# Fitting a nanobody to a bacterial ubiquitin Mut7-C domain-containing protein

This site on a bacterial ubiquitin Mut7-C domain-containing protein posed a mixed chemical problem. A binder had to cover exposed methionine and aromatic side chains while accommodating the charges and backbone groups around them.

Target sequence: MVKVKLHLHLARFGEMGNKEFTINYEENMTLESLLKKLRIPKEEVGMFVVNGRWQDKNYIILDKDSIEIFPVYLGG

Starting nanobody (VHH): QVQLVETGGGLVQAGGSLRLSCAASGSISSIEFIGWFRQAPGKEREFVATINSDTGYLYYADSVKGRFTISRDNGKNMVYLQMHSLKPEDTAIYYCAALGKPQSPTSERIQYWGQGTQVTVSS

Predicted starting complex, target first:
Amino acid sequence: MVKVKLHLHLARFGEMGNKEFTINYEENMTLESLLKKLRIPKEEVGMFVVNGRWQDKNYIILDKDSIEIFPVYLGG
Amino acid sequence: QVQLVETGGGLVQAGGSLRLSCAASGSISSIEFIGWFRQAPGKEREFVATINSDTGYLYYADSVKGRFTISRDNGKNMVYLQMHSLKPEDTAIYYCAALGKPQSPTSERIQYWGQGTQVTVSS
Repeated sequence: MVKVKLHLHLARFGEMGNKEFTINYEENMTLESLLKKLRIPKEEVGMFVVNGRWQDKNYIILDKDSIEIFPVYLGG
Repeated sequence: QVQLVETGGGLVQAGGSLRLSCAASGSISSIEFIGWFRQAPGKEREFVATINSDTGYLYYADSVKGRFTISRDNGKNMVYLQMHSLKPEDTAIYYCAALGKPQSPTSERIQYWGQGTQVTVSS
């Protein structure tokens, strides 16, 4: 399973409205494809942090990853 | 081509305050984000706070919101983490870190890391 945490107003896209939730691991799923699955507009994302380091949208998610997604500056 | 050097770590009592400093040198105009991560013994490294170098926008981990303040001085050569209301669970090695601007749509961006400074919060 993969842990996901959505920061600030991105929490509105969370499972059942929760800012923290888990998803099933899928082979070859990128951070960008995760945004599509969660229906998060990519232009609202400012940065990704995975396992205590920054990652880009092309990062391929691994099982047991811990993912944090932060909004752009305009996401007050 | 970016060097980051942390100072200001130490031992402090719970409820106390401490200010960490990060001196950045080298190709600092190439940095998009600069900030702090931390790693407690036996735990994974975690995000603490960062500032977007272009916009000045500040990002914080939930666990430190309201207690920690990240700031940057004129010239953008120094980044600070002001910590208040410190708790034993804030005990960790604190790393200054920076993320470079994208060089291409498919390239991994370069991440720069300092050597870390120890913060110990006693009860």

All structures and binding changes came from computational prediction, not from laboratory measurement. Numbering is sequential along each chain, not an antibody scheme. Each variant was built from, and compared with, the best design so far, called the template.

## Phenylalanine 33 to tyrosine

In the binder's CDR1, Phe33 rested against target Met47 and Trp54. Engineered into the template, tyrosine was predicted to preserve binding, and it was not adopted. It kept both contacts and hydrogen-bonded to the backbone of target Gly46, perhaps only repaying the cost of desolvating its hydroxyl.

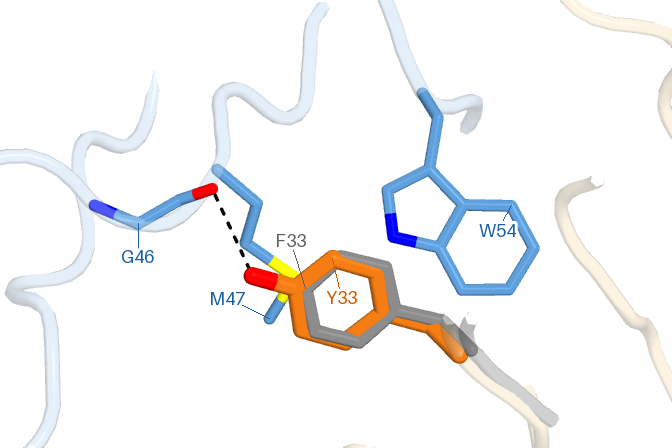
Phenylalanine 33 (gray) to tyrosine (orange), with target Gly46, Met47 and Trp54 in blue. Dashes in these pictures mark polar contacts in a single prediction; only those that persist from model to model count as bonds in the text.

## Threonine 55 to leucine

Binder Thr55, in CDR2, had no consistent target contact. In terms of predicted binding, leucine was a large step backward. It reached target Tyr73, but binder Phe37 lost target Arg53, suggesting that the added bulk shifted the binder.

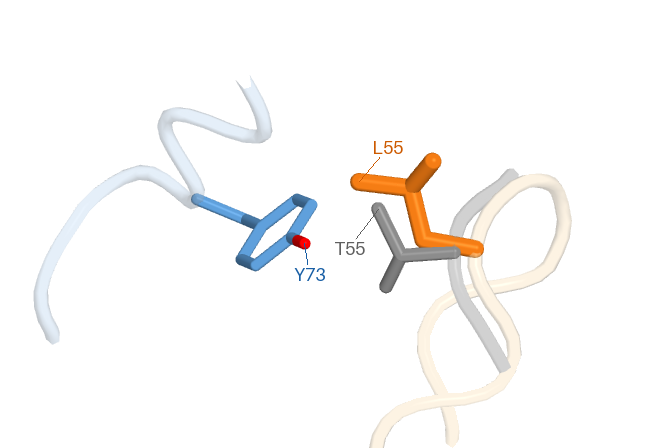
Threonine 55 to leucine near target Tyr73, with the old binder superimposed on the new pose.

## Alanine 98 to tyrosine

Binder Ala98, in CDR3, only grazed target Trp54. Following substitution with tyrosine, the binder was expected to bind far less tightly. The ring likewise only grazed Trp54, so the contacts did not explain the loss.

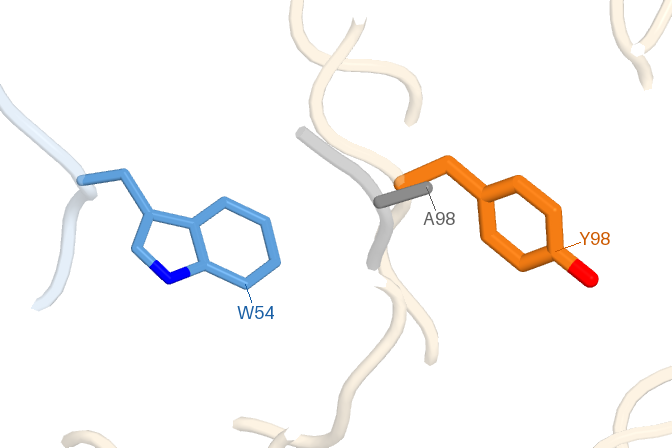
Alanine 98 to tyrosine beside target Trp54.

## Tyrosine 59 to leucine

The binder's CDR2 Tyr59 lay against target Met47 and Phe70 and hydrogen-bonded to the backbone of target Pro71. The leucine variant's modelled interaction lost much strength. Leucine retained only Met47, while binder Phe33 lost that methionine and binder Phe37 lost target Arg53. A shorter side chain probably could not span this patch.

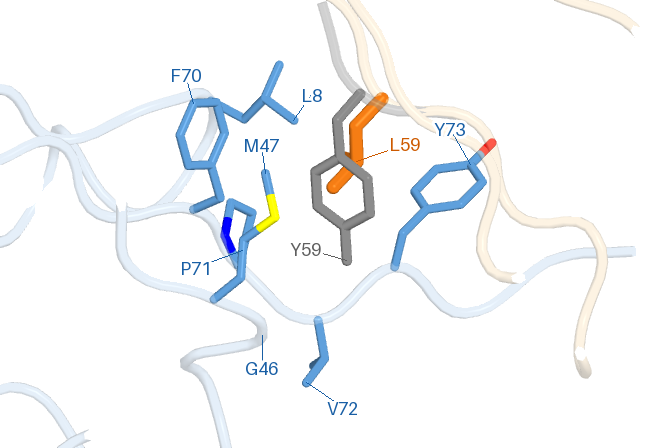
Tyrosine 59 to leucine, with target Met47, Phe70, Pro71 and their neighbours.

## Glutamine 111 to asparagine

Binder Gln111, in CDR3, touched target Trp54 and hydrogen-bonded to its backbone. Shortening it to asparagine rendered the binder more potent in the prediction, and this variant became the template. Asn111 kept both interactions and also packed against target Arg53. The shorter amide plausibly fitted more snugly, with less flexibility to lose on binding.

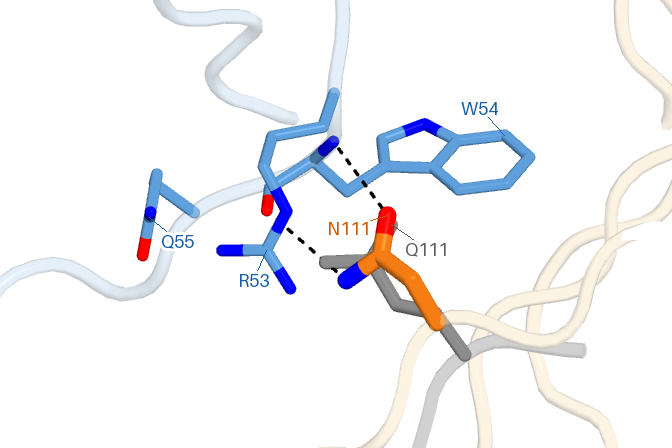
Glutamine 111 to asparagine, with target Arg53, Trp54 and Gln55.

## Tyrosine 59 to glutamate

In the new template, binder Tyr59 still covered target Met47 and Phe70. Introduced here, glutamate was predicted to loosen binding greatly. It merely brushed those residues and their neighbours, and binder Thr50 lost contact with target Trp54. As with leucine, the missing ring likely mattered, and a carboxylate is poorly suited to such a nonpolar surface.

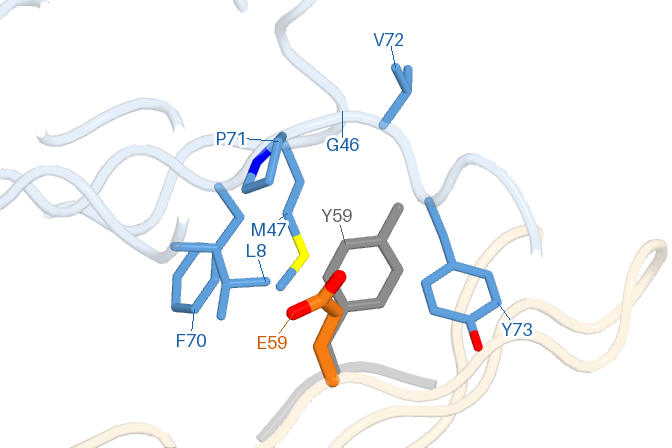
Tyrosine 59 to glutamate, with target residues including Leu8, Met47, Phe70, Pro71 and Tyr73.

## Proline 105 to phenylalanine

Binder Pro105, in CDR3, made no lasting contact with the target. For computed binding, phenylalanine was a step backward. It found no partner either, and binder Arg109 stopped packing against target Asp56. The ring may have disturbed the loop while offering nothing in return.

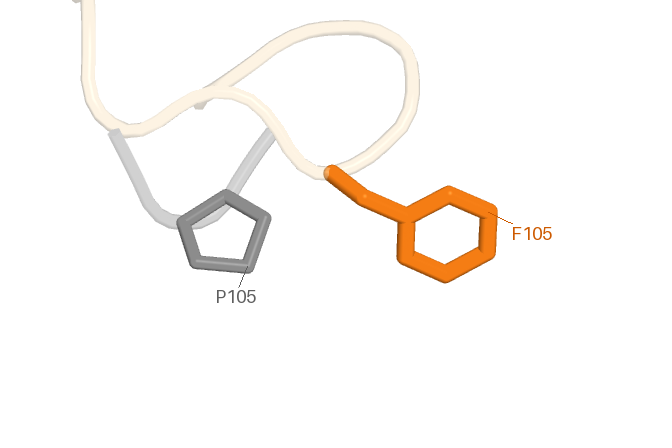
Proline 105 to phenylalanine, with the old binder superimposed on the new pose and no target residue close enough to draw.

## Tyrosine 57 to phenylalanine

Binder Tyr57, in CDR2, leaned on target Tyr73. With phenylalanine there, the binder was expected to bind about as tightly, and the template stayed unchanged. The ring still met Tyr73, suggesting that the hydroxyl contributed little.

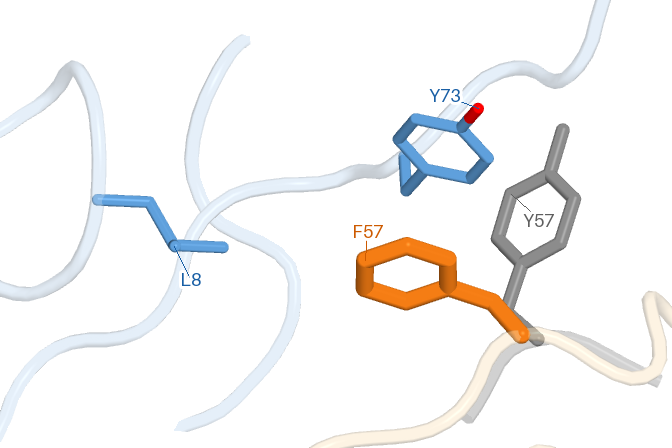
Tyrosine 57 to phenylalanine, with target Leu8 and Tyr73.

## Asparagine 111 to aspartate

Binder Asn111 touched target Arg53 and Trp54 and hydrogen-bonded to the latter's backbone. The aspartate variant's predicted interaction lost strength. Asp111 formed a salt bridge with Arg53 but gave up Trp54. Binder Tyr57 gained target Val72, whereas binder Arg109 lost its backbone hydrogen bond to target Asp56 and binder Trp113 lost target Arg53. The charge pair apparently could not replace an amide able to donate a hydrogen bond.

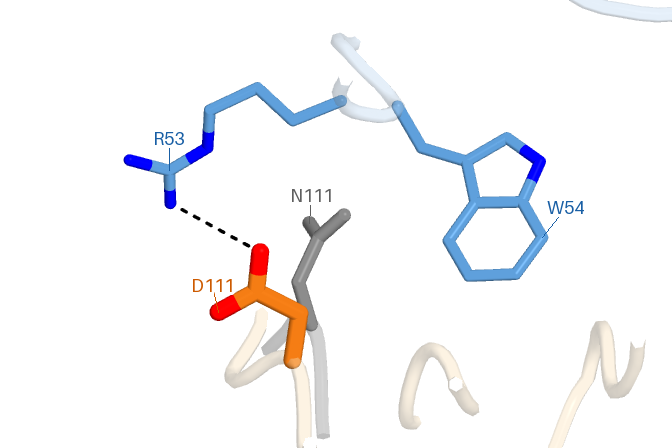
Asparagine 111 to aspartate, with target Arg53 and Trp54.

## Alanine 97 to glutamate

Binder Ala97, at the base of CDR3, sat against target Trp54. Glutamate made the binder far less potent in the model. It kept that contact and formed a salt bridge with target Arg53, which now touched binder Arg45 and no longer binder Phe37 or Asn111. Asn111 also lost its hydrogen bond to the target backbone. The longer side chain probably crowded a closely fitted region.

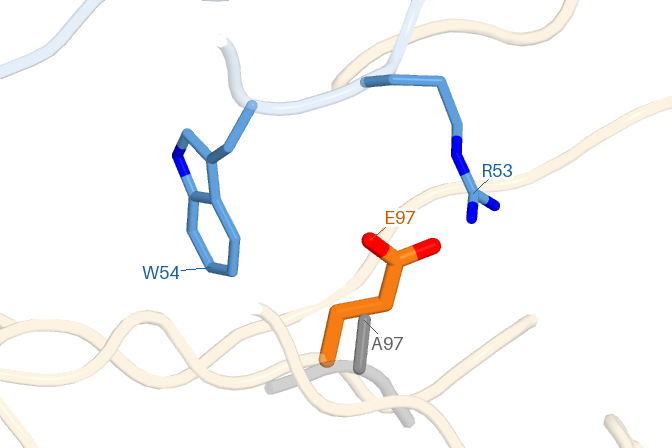
Alanine 97 to glutamate, with target Arg53 and Trp54.

## Asparagine 111 to arginine

Arginine replaced the binder's short amide beside target Arg53 and Trp54. Built into the template, it was predicted to loosen binding sharply. It hydrogen-bonded to target Gln55 and the Trp54 backbone but lacked asparagine's packing. Contacts appeared elsewhere with target Val72 and Asn58, while binder Phe37, Arg45 and Tyr59 lost their respective interactions with target Arg53, Gly52 and Phe70. Accommodating the long side chain seemingly displaced the binder.

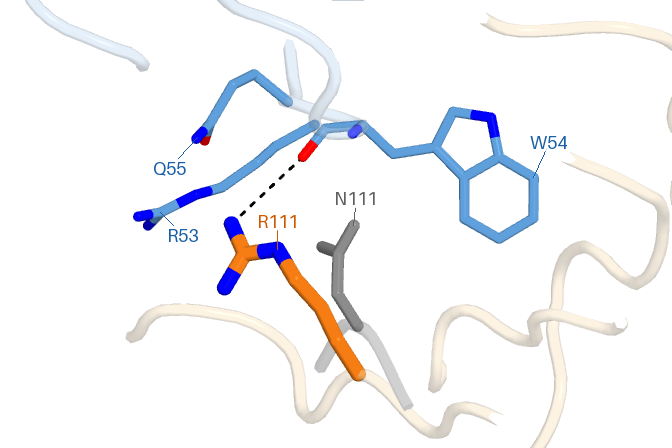
Asparagine 111 to arginine, with target Arg53, Trp54 and Gln55.

## Tyrosine 57 to tryptophan

Binder Tyr57, whose partner was target Tyr73, was enlarged to tryptophan. In predicted binding this was neither a gain nor a loss, so tyrosine stayed. The indole touched target Val72 as well as Tyr73, but a single ring apparently sufficed.

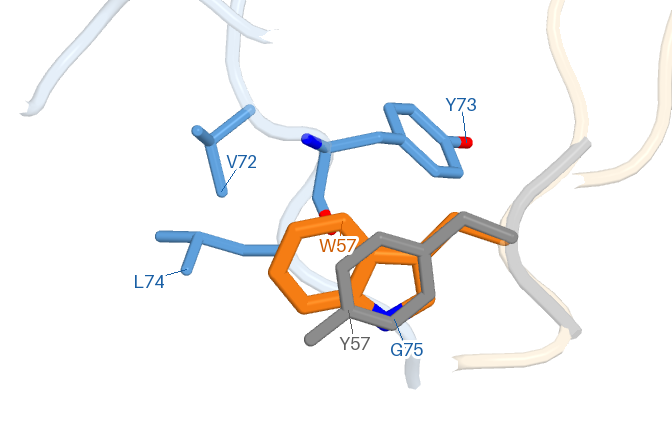
Tyrosine 57 to tryptophan, with target Val72, Tyr73, Leu74 and Gly75.

## Tyrosine 57 to isoleucine

The same binder ring facing target Tyr73 was exchanged for isoleucine. Following this substitution, binding was expected to be much weaker. Isoleucine still touched Tyr73, so contacts alone did not explain the drop. Since phenylalanine and tryptophan were tolerated, a flat aromatic face probably mattered more than hydrophobicity alone.

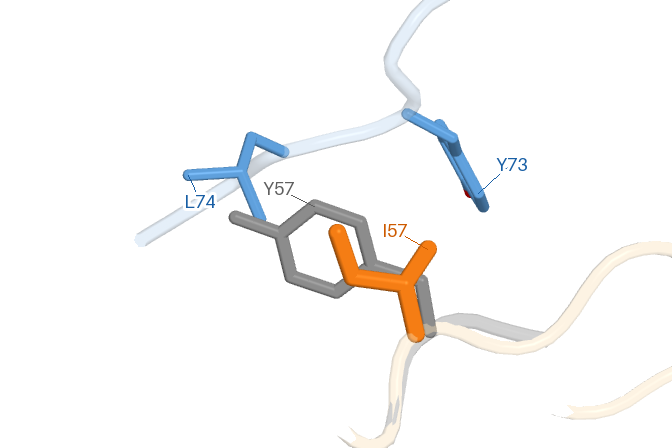
Tyrosine 57 to isoleucine, with target Tyr73 and Leu74.

## Alanine 97 to phenylalanine

The methyl group of binder Ala97 abutted target Trp54. The phenylalanine variant's computed interaction was far weaker. The model could not place this binder reliably, leaving no contacts to interpret. Together with glutamate, the result suggested little spare room here.

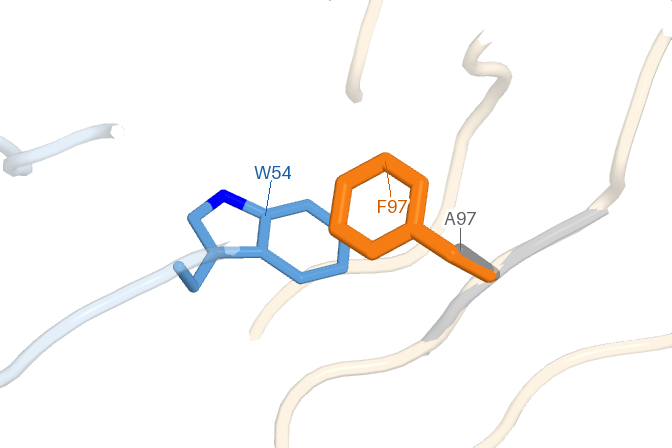
Alanine 97 to phenylalanine near target Trp54, with the variant superimposed on the earlier design's pose.

## Asparagine 111 to phenylalanine

Binder Asn111 packed against target Arg53 and Trp54 and bonded to the target backbone. Phenylalanine was predicted to render the binder much less potent. No trustworthy binding arrangement emerged, but a bulky ring unable to make that hydrogen bond was plausibly a poor match.

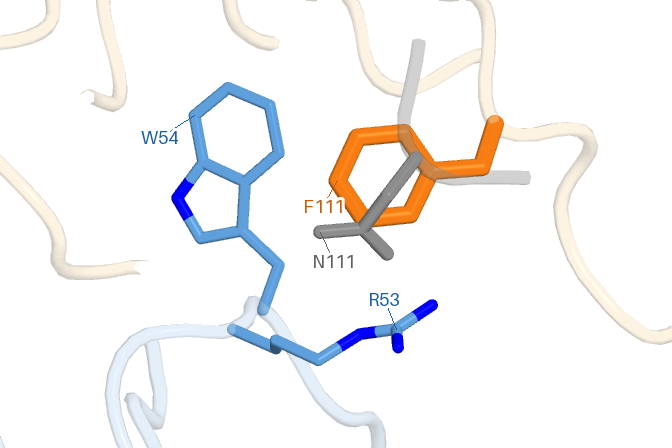
Asparagine 111 to phenylalanine, with target Arg53 and Trp54.

## Proline 105 to glutamate

Binder Pro105 still lacked a regular partner on the target. Engineered into this position, glutamate tightened predicted binding and was carried forward alongside Asn111. It made only glancing contact with target Lys57 and Asn58. Attraction to the lysine's positive charge could explain why glutamate helped where phenylalanine had not.

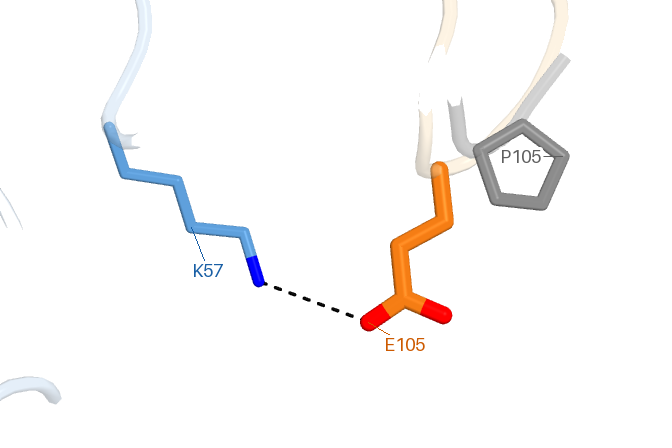
Proline 105 to glutamate near target Lys57.

## Phenylalanine 33 to arginine

Binder Phe33 covered target Met47 and Trp54. In terms of modelled binding, arginine was a major setback. It touched both residues, but binder Asp62 lost its salt bridges to target Lys5 and Lys19, while binder Glu44 gained a hydrogen bond to target Ser66. Unlike tyrosine's neutral ring, a charge on this nonpolar patch probably unsettled the wider interface.

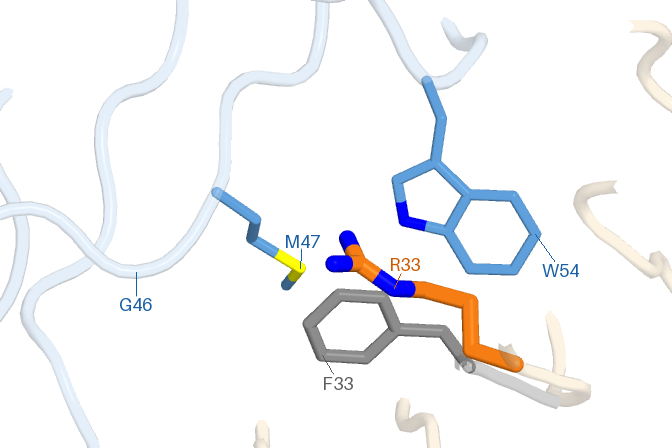
Phenylalanine 33 to arginine, with target Gly46, Met47 and Trp54.

## Isoleucine 110 to threonine

Binder Ile110, in CDR3, did not consistently touch the target. After substitution with threonine, the binder was expected to bind about as tightly, and isoleucine was retained. Threonine also lacked a partner, which likely explained the tolerance. Binder Phe47 gained contact with target Val49, and binder Thr106 a backbone hydrogen bond to target Asn58, without evident benefit.

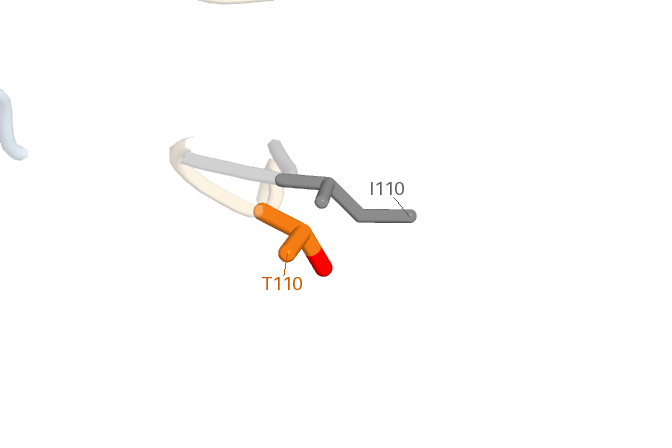
Isoleucine 110 to threonine, with no target residue near enough to show.

## Glycine 100 to proline

Binder Gly100, also in CDR3, had no stable target contact. The proline variant's predicted interaction gained strength, and it became the template. Proline made no such contact either, but binder Glu105 gained a backbone hydrogen bond to target Asn58. Replacing flexible glycine may have steadied the loop in a shape suited to binding.

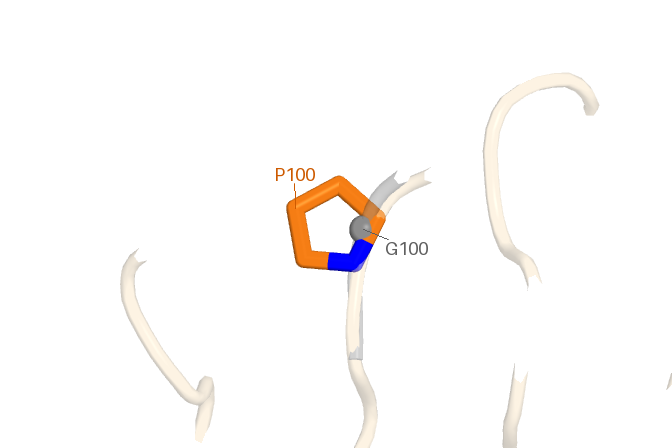
Glycine 100 to proline, with no target residue close enough to appear.

## The resulting design and what this target wants

The best design combined glutamine 111 to asparagine, proline 105 to glutamate and glycine 100 to proline. It was predicted to bind far better than the starting nanobody, with a confidently modelled interface.

Final sequence: QVQLVETGGGLVQAGGSLRLSCAASGSISSIEFIGWFRQAPGKEREFVATINSDTGYLYYADSVKGRFTISRDNGKNMVYLQMHSLKPEDTAIYYCAALPKPQSETSERINYWGQGTQVTVSS

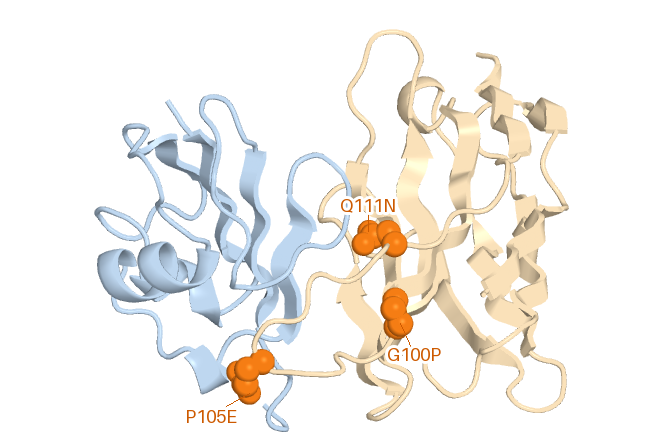
The whole final complex, with the target pale blue, the binder pale orange and the side chains that differ from the start as orange spheres.

The predictions favored aromatic cover for the target's nonpolar surface. Binder Phe33, Phe37, Phe47 and Tyr59, helped by Thr50, Ala97 and Leu99, covered target Met47, Val49, Trp54 and Phe70. Position 33 accepted phenylalanine or tyrosine, position 57 accepted any of the three aromatics tried against target Tyr73, and position 59 did best with tyrosine. Beside target Trp54, the preference was for compact residues: alanine at 97 and a short, hydrogen-bonding amide at 111.

Around that core, the favored design paired binder Asp62 with target Lys5 and Lys19, binder Arg109 with target Asp56, and binder Glu105 with target Lys57. Binder Arg45 bonded to the backbone of target Gly52, while proline at binder position 100 probably supported CDR3 indirectly.

The predictions argued against bulky replacements at binder positions 55, 97, 98, 105 and 111, against aspartate at 111, and against losing the rings at 33, 57 and 59. New salt bridges or hydrogen bonds did not improve predicted binding when they came at the expense of the existing fit around target Arg53 and Trp54.